# Reshaping a nanobody against a bacterial anti-sigma factor antagonist

The target was a bacterial anti-sigma factor antagonist, a type of protein that helps regulate transcription. The site was a largely helical surface, with hydrophobic side chains set among serines, threonines and a few charged residues.

Target sequence: MKVTTRQVDGVTILDLSGRITLGEGSVQLRDAVRDLLAKGQKQILLNLGDVNYIDSSGIGELVSAFTTVHNQGGDLKLLNLTKKVHDLLQITKLYTVFDIKDDEASAIASFAR

Starting nanobody (VHH): EVQLVESGGRLVRTGGSLRLSCAASGSTSSINAMGWFRQAPGKEREVVALIHVPDGVAWHADFVKGRFTISRDNAKNTVYLQMNSLKPEDTAVYYCAAATPDRRLGYWGQGTQVTVSS

The predicted pose of the binder on its target:
Amino acid sequence: MKVTTRQVDGVTILDLSGRITLGEGSVQLRDAVRDLLAKGQKQILLNLGDVNYIDSSGIGELVSAFTTVHNQGGDLKLLNLTKKVHDLLQITKLYTVFDIKDDEASAIASFAR
Amino acid sequence: EVQLVESGGRLVRTGGSLRLSCAASGSTSSINAMGWFRQAPGKEREVVALIHVPDGVAWHADFVKGRFTISRDNAKNTVYLQMNSLKPEDTAVYYCAAATPDRRLGYWGQGTQVTVSS
Repeated sequence: MKVTTRQVDGVTILDLSGRITLGEGSVQLRDAVRDLLAKGQKQILLNLGDVNYIDSSGIGELVSAFTTVHNQGGDLKLLNLTKKVHDLLQITKLYTVFDIKDDEASAIASFAR
Repeated sequence: EVQLVESGGRLVRTGGSLRLSCAASGSTSSINAMGWFRQAPGKEREVVALIHVPDGVAWHADFVKGRFTISRDNAKNTVYLQMNSLKPEDTAVYYCAAATPDRRLGYWGQGTQVTVSS
């Protein structure tokens, strides 16, 4: 999986590309979020627009990342779900756990204080 | 306005079994998911299992698949974690969590200690 980082208006955006699956993809997501939190970056937007598949390990990592960020007083939001990922979260009923956005500008604005 | 109380954590031997309970009270009609998380000393809190409250669809983390089972009772205000084939690595404080549309996973219990000895 490919991970790149951007900063926009105090929000850190992780642009993810590929698969969030057991092994490399799930570990890369965990490490990227952990690194941001270690740097004090607690307003995190995961851009999933190029993520074509998530397995059970990837789902667990998304949930754990979400709760870890919130437990440290931050927010983590999901952006631009692909149809396949959206359908997976609907089938598993886990889309209700996450804060999901479909527009980057409005997602960034939603972190406002 | 949702309160969660965990119970059932205790010392057990490797290979043993334990059942955790989490009772929800307050404004429980808005709860759409409940679940179990755990935090071992020096580690980050990690998700163990989640259940969708209206229809009982469950998800389990890979590291507990086949050993732990989340369920809820007919009262719909209580969820359980059946923990079988326990290992020392399962030693942690186990937390119940609940999700609502407005707070997501914003409601947490105070935790119950599970200790697995050899």

All structures and binding outcomes here were computed from a model's assessment of each interface, and none was measured. Residues are numbered sequentially along each chain, without an antibody numbering scheme.

In the starting model, the nanobody's framework residues Phe37, Val47 and Trp108 lay against the target helix carrying Gly60, Val63 and Thr67. Of its three binding loops, CDR2 reached target Lys93 and Leu94, while CDR3 met target Phe66 and the stretch from Thr96 to Phe98. This design was the first lead, and each mutant was built on the current lead and compared with it.

## Mutant 1: positions 57, 59 and 104

Changing nanobody Val57 to Tyr, Trp59 to Tyr and Arg104 to Asn gave a large predicted loss. Trp59 had hydrogen bonded to target Ser56 and covered Ile59, Gly60 and Leu94, while Arg104 had bonded to the target backbone at Thr96 and Phe98. Val57 had rested against target Lys93.

The mutant could not be placed reliably on the target. Shortening two well-connected side chains was a plausible cause, but the three changes could not be separated.

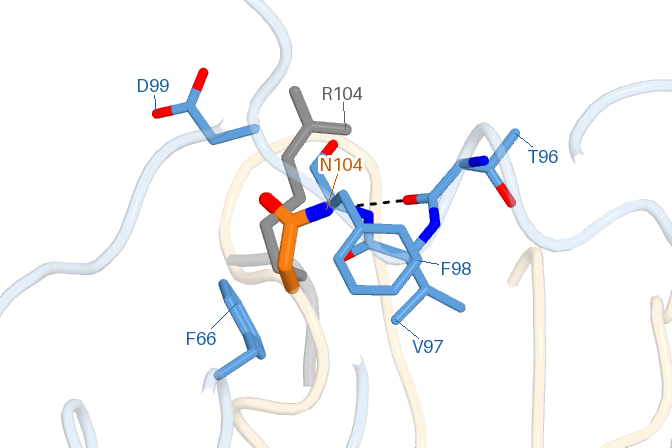
Nanobody Arg104 to Asn near target Phe66 and Thr96 through Asp99, with the old side chain gray, the new one orange and target residues blue. In every panel, a dashed line is a polar contact in that particular model; the text goes by what most predictions agree on, which may be fewer bonds.

## Mutant 2: position 57

On its own, Val57 to Thr in CDR2 was predicted to be beneficial. Threonine kept valine's contact with target Lys93 and added one with Thr92. It has nearly the shape of valine, with a hydroxyl replacing a methyl group, which probably suited this polar part of the site. This mutant became the current lead.

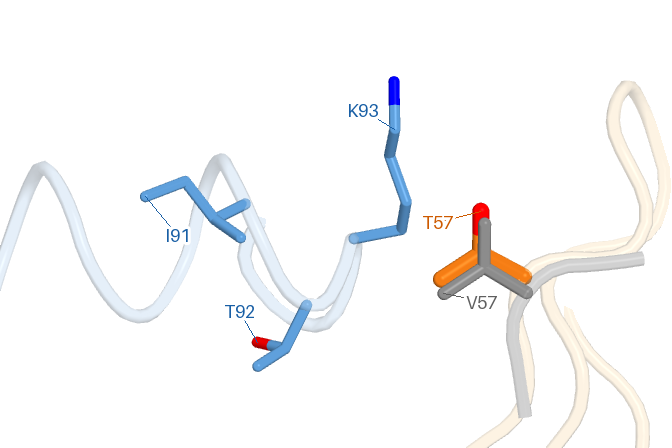
Nanobody Val57 to Thr beside target Ile91, Thr92 and Lys93.

## Mutant 3: position 54

With Pro54 changed to Ala, the nanobody was predicted to bind more weakly. Neither residue made a lasting target contact, although nanobody Arg104 lost its hydrogen bond to the backbone of target Thr96. Proline restricts backbone motion, so it may have helped indirectly by holding CDR2 in shape.

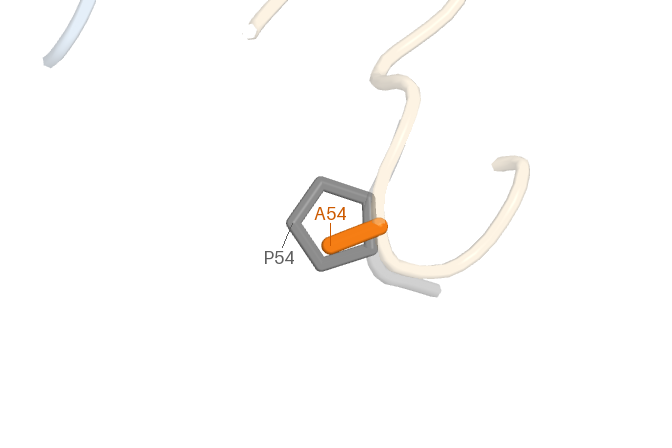
Nanobody Pro54 to Ala, with no target residue close enough to show.

## Mutant 4: position 28

Thr28 to Ile in CDR1 was predicted to be neutral. Neither the polar threonine nor the hydrophobic isoleucine engaged the target consistently, which fitted the lack of effect. The current lead kept Thr28.

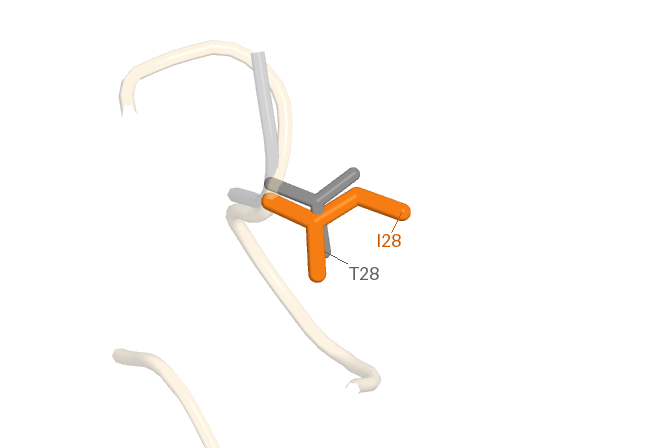
Nanobody Thr28 to Ile, with no target residue in range.

## Mutant 5: positions 32 and 59

Together, Asn32 to Ile and Trp59 to Met were predicted to be strongly damaging. In CDR1, Ile32 settled against target Thr96, which asparagine had only grazed. In CDR2, however, Met59 touched only target Ile59, giving up Gly60, Leu94 and the hydrogen bond to Ser56. Nanobody Leu50 also left target Leu94, and Arg104 lost a salt bridge to target Asp99.

Methionine lacks tryptophan's broad ring and its NH donor, making it the likelier culprit, though it was not tested alone.

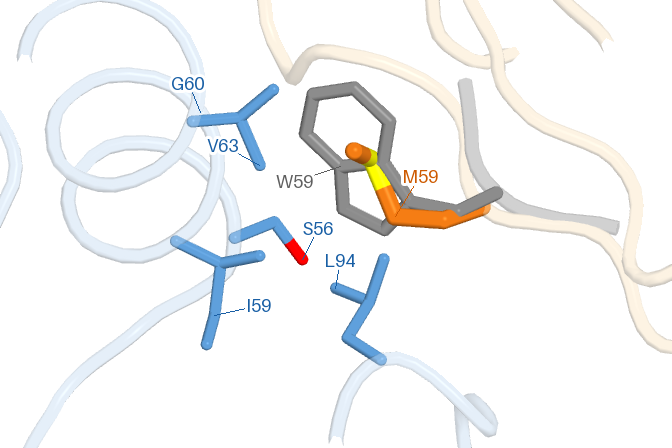
Nanobody Trp59 to Met among target Ser56, Ile59, Gly60, Val63 and Leu94.

## Mutant 6: positions 32, 58 and 99

Asn32 to Gln, Ala58 to Thr and Ala99 to Ser produced a predicted gain. The nanobody's longer Gln32 rested against target Thr96, Ser99 brushed target Thr96 and Val97 where alanine had made no stable contact, and position 58 remained unengaged. Nanobody Arg104 gained contact with target Val97 but lost its salt bridge to Asp99, and Leu105 left target Thr67.

A closer fit around target Thr96 and Val97 may have outweighed those losses, though no single change could be credited. All three were carried into the current lead.

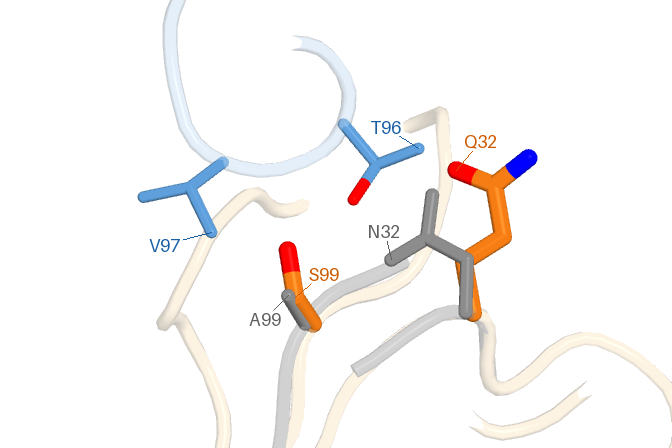
Nanobody Asn32 to Gln and Ala99 to Ser beside target Thr96 and Val97.

## Mutant 7: positions 50, 104 and 105

A nanobody with Leu50 to Phe, Arg104 to Tyr and Leu105 to Ile was predicted to bind much more weakly. Its Tyr104 kept arginine's packing partners but lost the hydrogen bond to the backbone of target Phe98. Phe50 retained target Leu94 but not Val63, Ile105 added target Thr67, and Gln32 slipped off target Thr96. One reading was that an aromatic ring could cover the same surface as arginine without replacing its polar grip on the backbone.

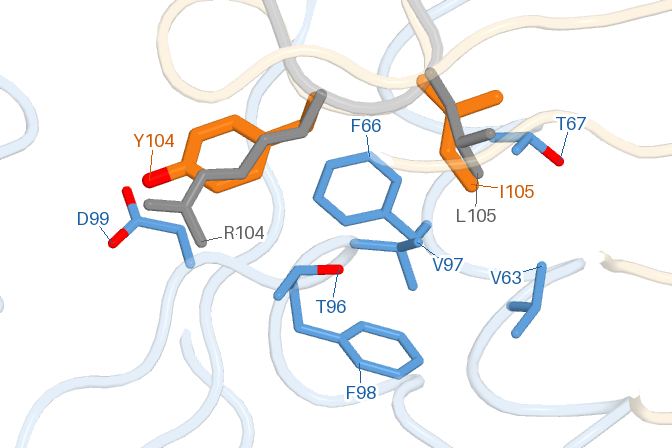
Nanobody Arg104 to Tyr and Leu105 to Ile near target Phe66, Thr67, Val97 and Phe98.

## Mutant 8: position 52

The single change His52 to Ala in CDR2 was predicted to be deleterious. Alanine still touched target Lys93, as histidine had, and nanobody Leu105 even gained contact with target Thr67. The contacts therefore did not explain the result, although a methyl group presumably covered less of the lysine than a ring did.

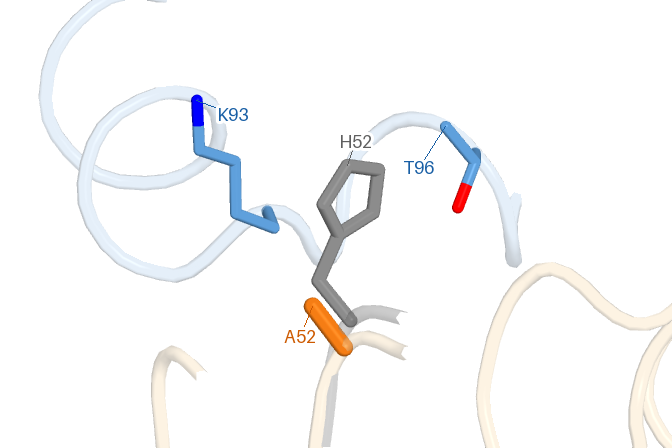
Nanobody His52 to Ala beside target Lys93 and Thr96.

## Mutant 9: positions 50, 99 and 105

Leu50 to Val, Ser99 back to Ala and Leu105 to Phe brought a large predicted loss. The nanobody's shorter Val50 reached target Leu94 but no longer Val63, and Phe105 exchanged target Phe66 for Thr67 while keeping Val97. Ala99 gave up serine's light touch on target Thr96 and Val97, and Gln32 also lost that threonine. Nanobody Arg104 regained its salt bridge with target Asp99, which was evidently too little to compensate.

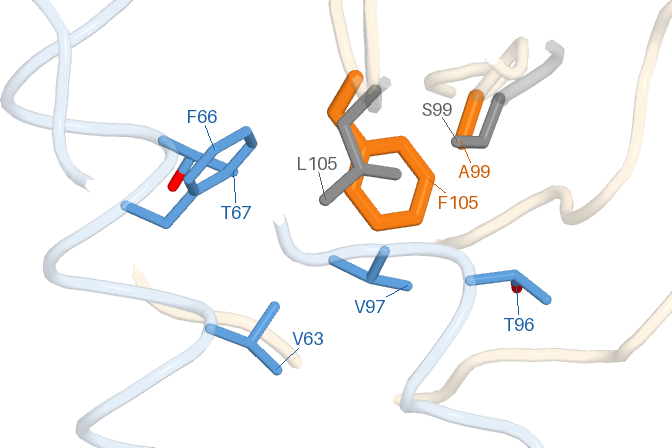
Nanobody Leu105 to Phe and Ser99 to Ala near target Phe66, Thr67, Thr96 and Val97.

## Mutant 10: positions 33, 52 and 55

The combination of Ala33 to Ser, His52 to Asp and Asp55 to Glu was predicted to be highly deleterious. Yet nanobody Ser33 skimmed target Thr96 and Val97 as alanine had, Asp52 still touched target Lys93, and Glu55 preserved the salt bridge to it. Elsewhere, nanobody Val47 lost its backbone hydrogen bond to target Ser64, and Arg104 gained contact with target Thr96.

These shifts hardly explained so large a drop. Crowding two carboxylates around one lysine may have carried a cost in repulsion and lost hydration.

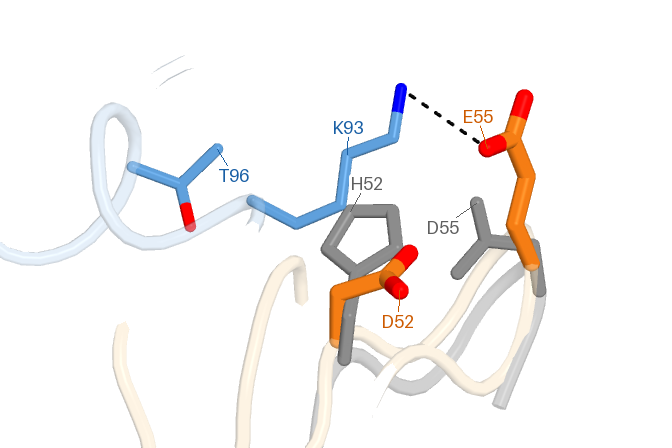
Nanobody His52 to Asp and Asp55 to Glu beside target Lys93 and Thr96.

## Mutant 11: positions 50, 55 and 104

Changing Leu50 to Lys, Asp55 to Ser and Arg104 to Asn left the nanobody predicted to bind far more weakly, with no dependable bound arrangement. Judging from the current lead, the changes put a charge against hydrophobic target Val63 and Leu94, removed the acidic partner of target Lys93, and shortened the side chain that reached the backbone of target Phe98. Any of these could have contributed.

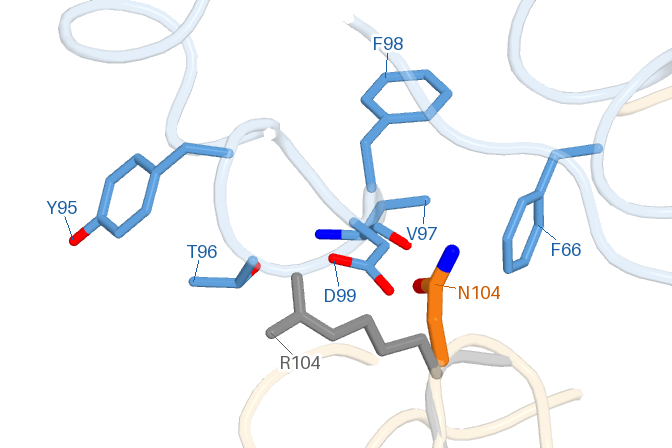
Nanobody Arg104 to Asn, overlaid on the current lead's pose, near target Phe66 and Tyr95 through Asp99.

## Mutant 12: positions 32, 50 and 52

Gln32 to Leu, Leu50 to Ile and His52 to Trp were predicted to be very damaging as a set. Nanobody Trp52 kept target Lys93 and extended to Thr96, but Leu32 lost that threonine and Thr57 lost target Thr92. Ile50 held target Leu94 without Val63, just as phenylalanine and valine had. Spanning both residues seemed to depend on leucine's particular shape.

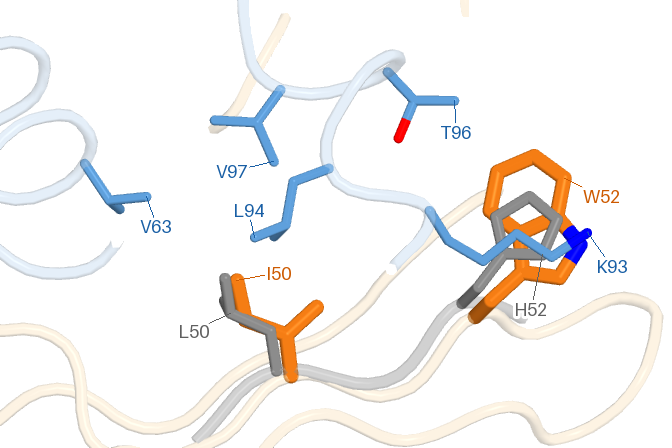
Nanobody His52 to Trp and Leu50 to Ile near target Val63, Lys93, Leu94 and Thr96.

## Mutant 13: positions 52, 55 and 99

Combining His52 to Trp, Asp55 to Asn and Ser99 to Arg led to a steep predicted loss, and the modelled complex was too uncertain to assign contacts. Nanobody Asn55 lacked the charge for a salt bridge with target Lys93. The bulkier Trp52 and Arg99 may also have crowded the surface around target Thr96.

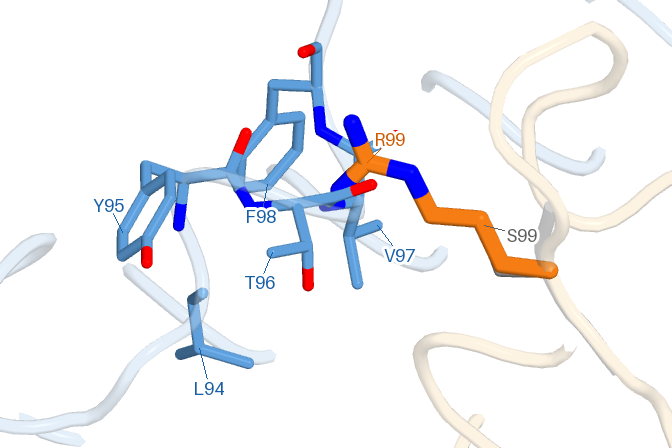
Nanobody Ser99 to Arg, overlaid on the current lead's pose, near target Leu94 through Phe98.

## Mutant 14: positions 55, 99 and 104

With Asp55 to Leu, Ser99 to Arg and Arg104 to Leu, the nanobody was predicted to bind much more weakly. No trustworthy placement emerged. Leucine side chains could supply neither the salt bridge to target Lys93 nor the hydrogen bond to target Phe98, and an arginine elsewhere in CDR3 did not rescue the combination.

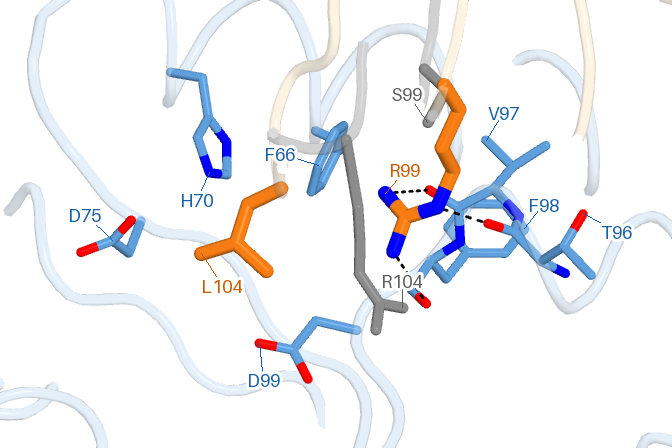
Nanobody Arg104 to Leu and Ser99 to Arg with target Phe66, His70, Asp75 and Thr96 through Asp99.

## Mutant 15: positions 28 and 102

Pairing Thr28 to Ile with Asp102 to Ser was predicted to be advantageous. Neither nanobody position held a steady target contact before or after. However, its Ser99 now hydrogen bonded to the backbone of target Thr96, and its Arg104 packed against the same residue.

Because Thr28 to Ile had been predicted to be neutral in an earlier lead, a shift in CDR3 caused by Ser102 was the more appealing explanation, though that change was never tested alone. Both changes joined the current lead.

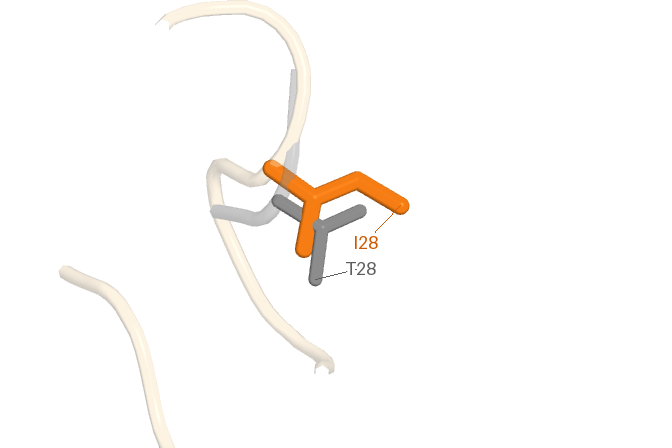
Nanobody Thr28 to Ile, with no target residue near enough to draw.

## Mutant 16: position 57

Thr57 to Tyr in CDR2 was predicted to be strongly deleterious. Tyrosine kept target Thr92 and Lys93 and added Ile91, while nanobody Arg104 stopped packing against target Thr96. The large ring may have nudged the nanobody out of its preferred seating, so that extra local contact meant a poorer overall fit. The result also suggested that Tyr57 had contributed to the predicted loss in mutant 1.

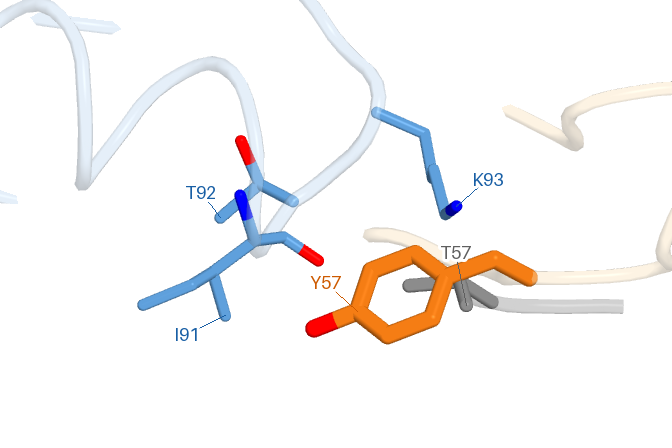
Nanobody Thr57 to Tyr beside target Ile91, Thr92 and Lys93.

## Mutant 17: positions 104 and 105

Arg104 to Thr with Leu105 to Ile gave a large predicted loss and no reliable model of the complex. In the current lead, both nanobody residues had pressed against target Phe66 and Val97, and Arg104 had bonded to the target backbone at Thr96 and Phe98. Threonine was probably too short to reproduce those bonds, although isoleucine's different branching could also have mattered.

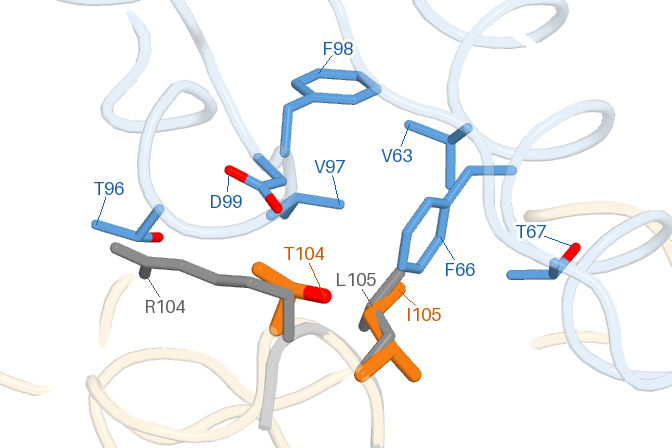
Nanobody Arg104 to Thr and Leu105 to Ile near target Phe66, Thr67 and Thr96 through Asp99.

## What this target wants from a binder

The best design was mutant 15, predicted to bind far more tightly than the starting nanobody. It carried Thr28 to Ile, Asn32 to Gln, Val57 to Thr, Ala58 to Thr, Ala99 to Ser and Asp102 to Ser.

Final sequence: EVQLVESGGRLVRTGGSLRLSCAASGSISSIQAMGWFRQAPGKEREVVALIHVPDGTTWHADFVKGRFTISRDNAKNTVYLQMNSLKPEDTAVYYCAASTPSRRLGYWGQGTQVTVSS

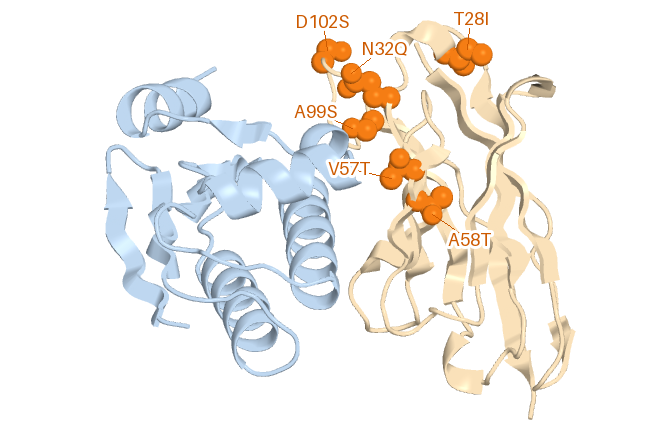
The final complex, with the target pale blue, the nanobody pale orange and side chains that differ from the start as orange spheres.

The predictions favored keeping the nanobody's central contacts: Leu50 spanning target Val63 and Leu94, the broad ring of Trp59 beside target Ser56 and Gly60, and Leu105 against target Phe66 and Val97. They also favored a long hydrogen bond donor, Arg104, for the target backbone at Thr96 and Phe98, and His52 with acidic Asp55 around target Lys93. Of these positions, only 52 was changed alone, so the other preferences were inferred from combinations.

The framework supplied packing through Phe37, Val47 and Trp108, a salt bridge from Glu44 to target Arg34, and a hydrogen bond from Asp62 to target Ser56. None of these residues was varied.

Around that center, predicted gains came with modest, uncharged polar side chains: nanobody Thr57 beside target Thr92 and, in combination, Gln32 and Ser99 beside target Thr96. The predictions argued against tyrosine at nanobody position 57, alanine in place of His52 or Pro54, and combinations that put arginine at 99 or replaced Leu50, Asp55, Trp59 or Arg104.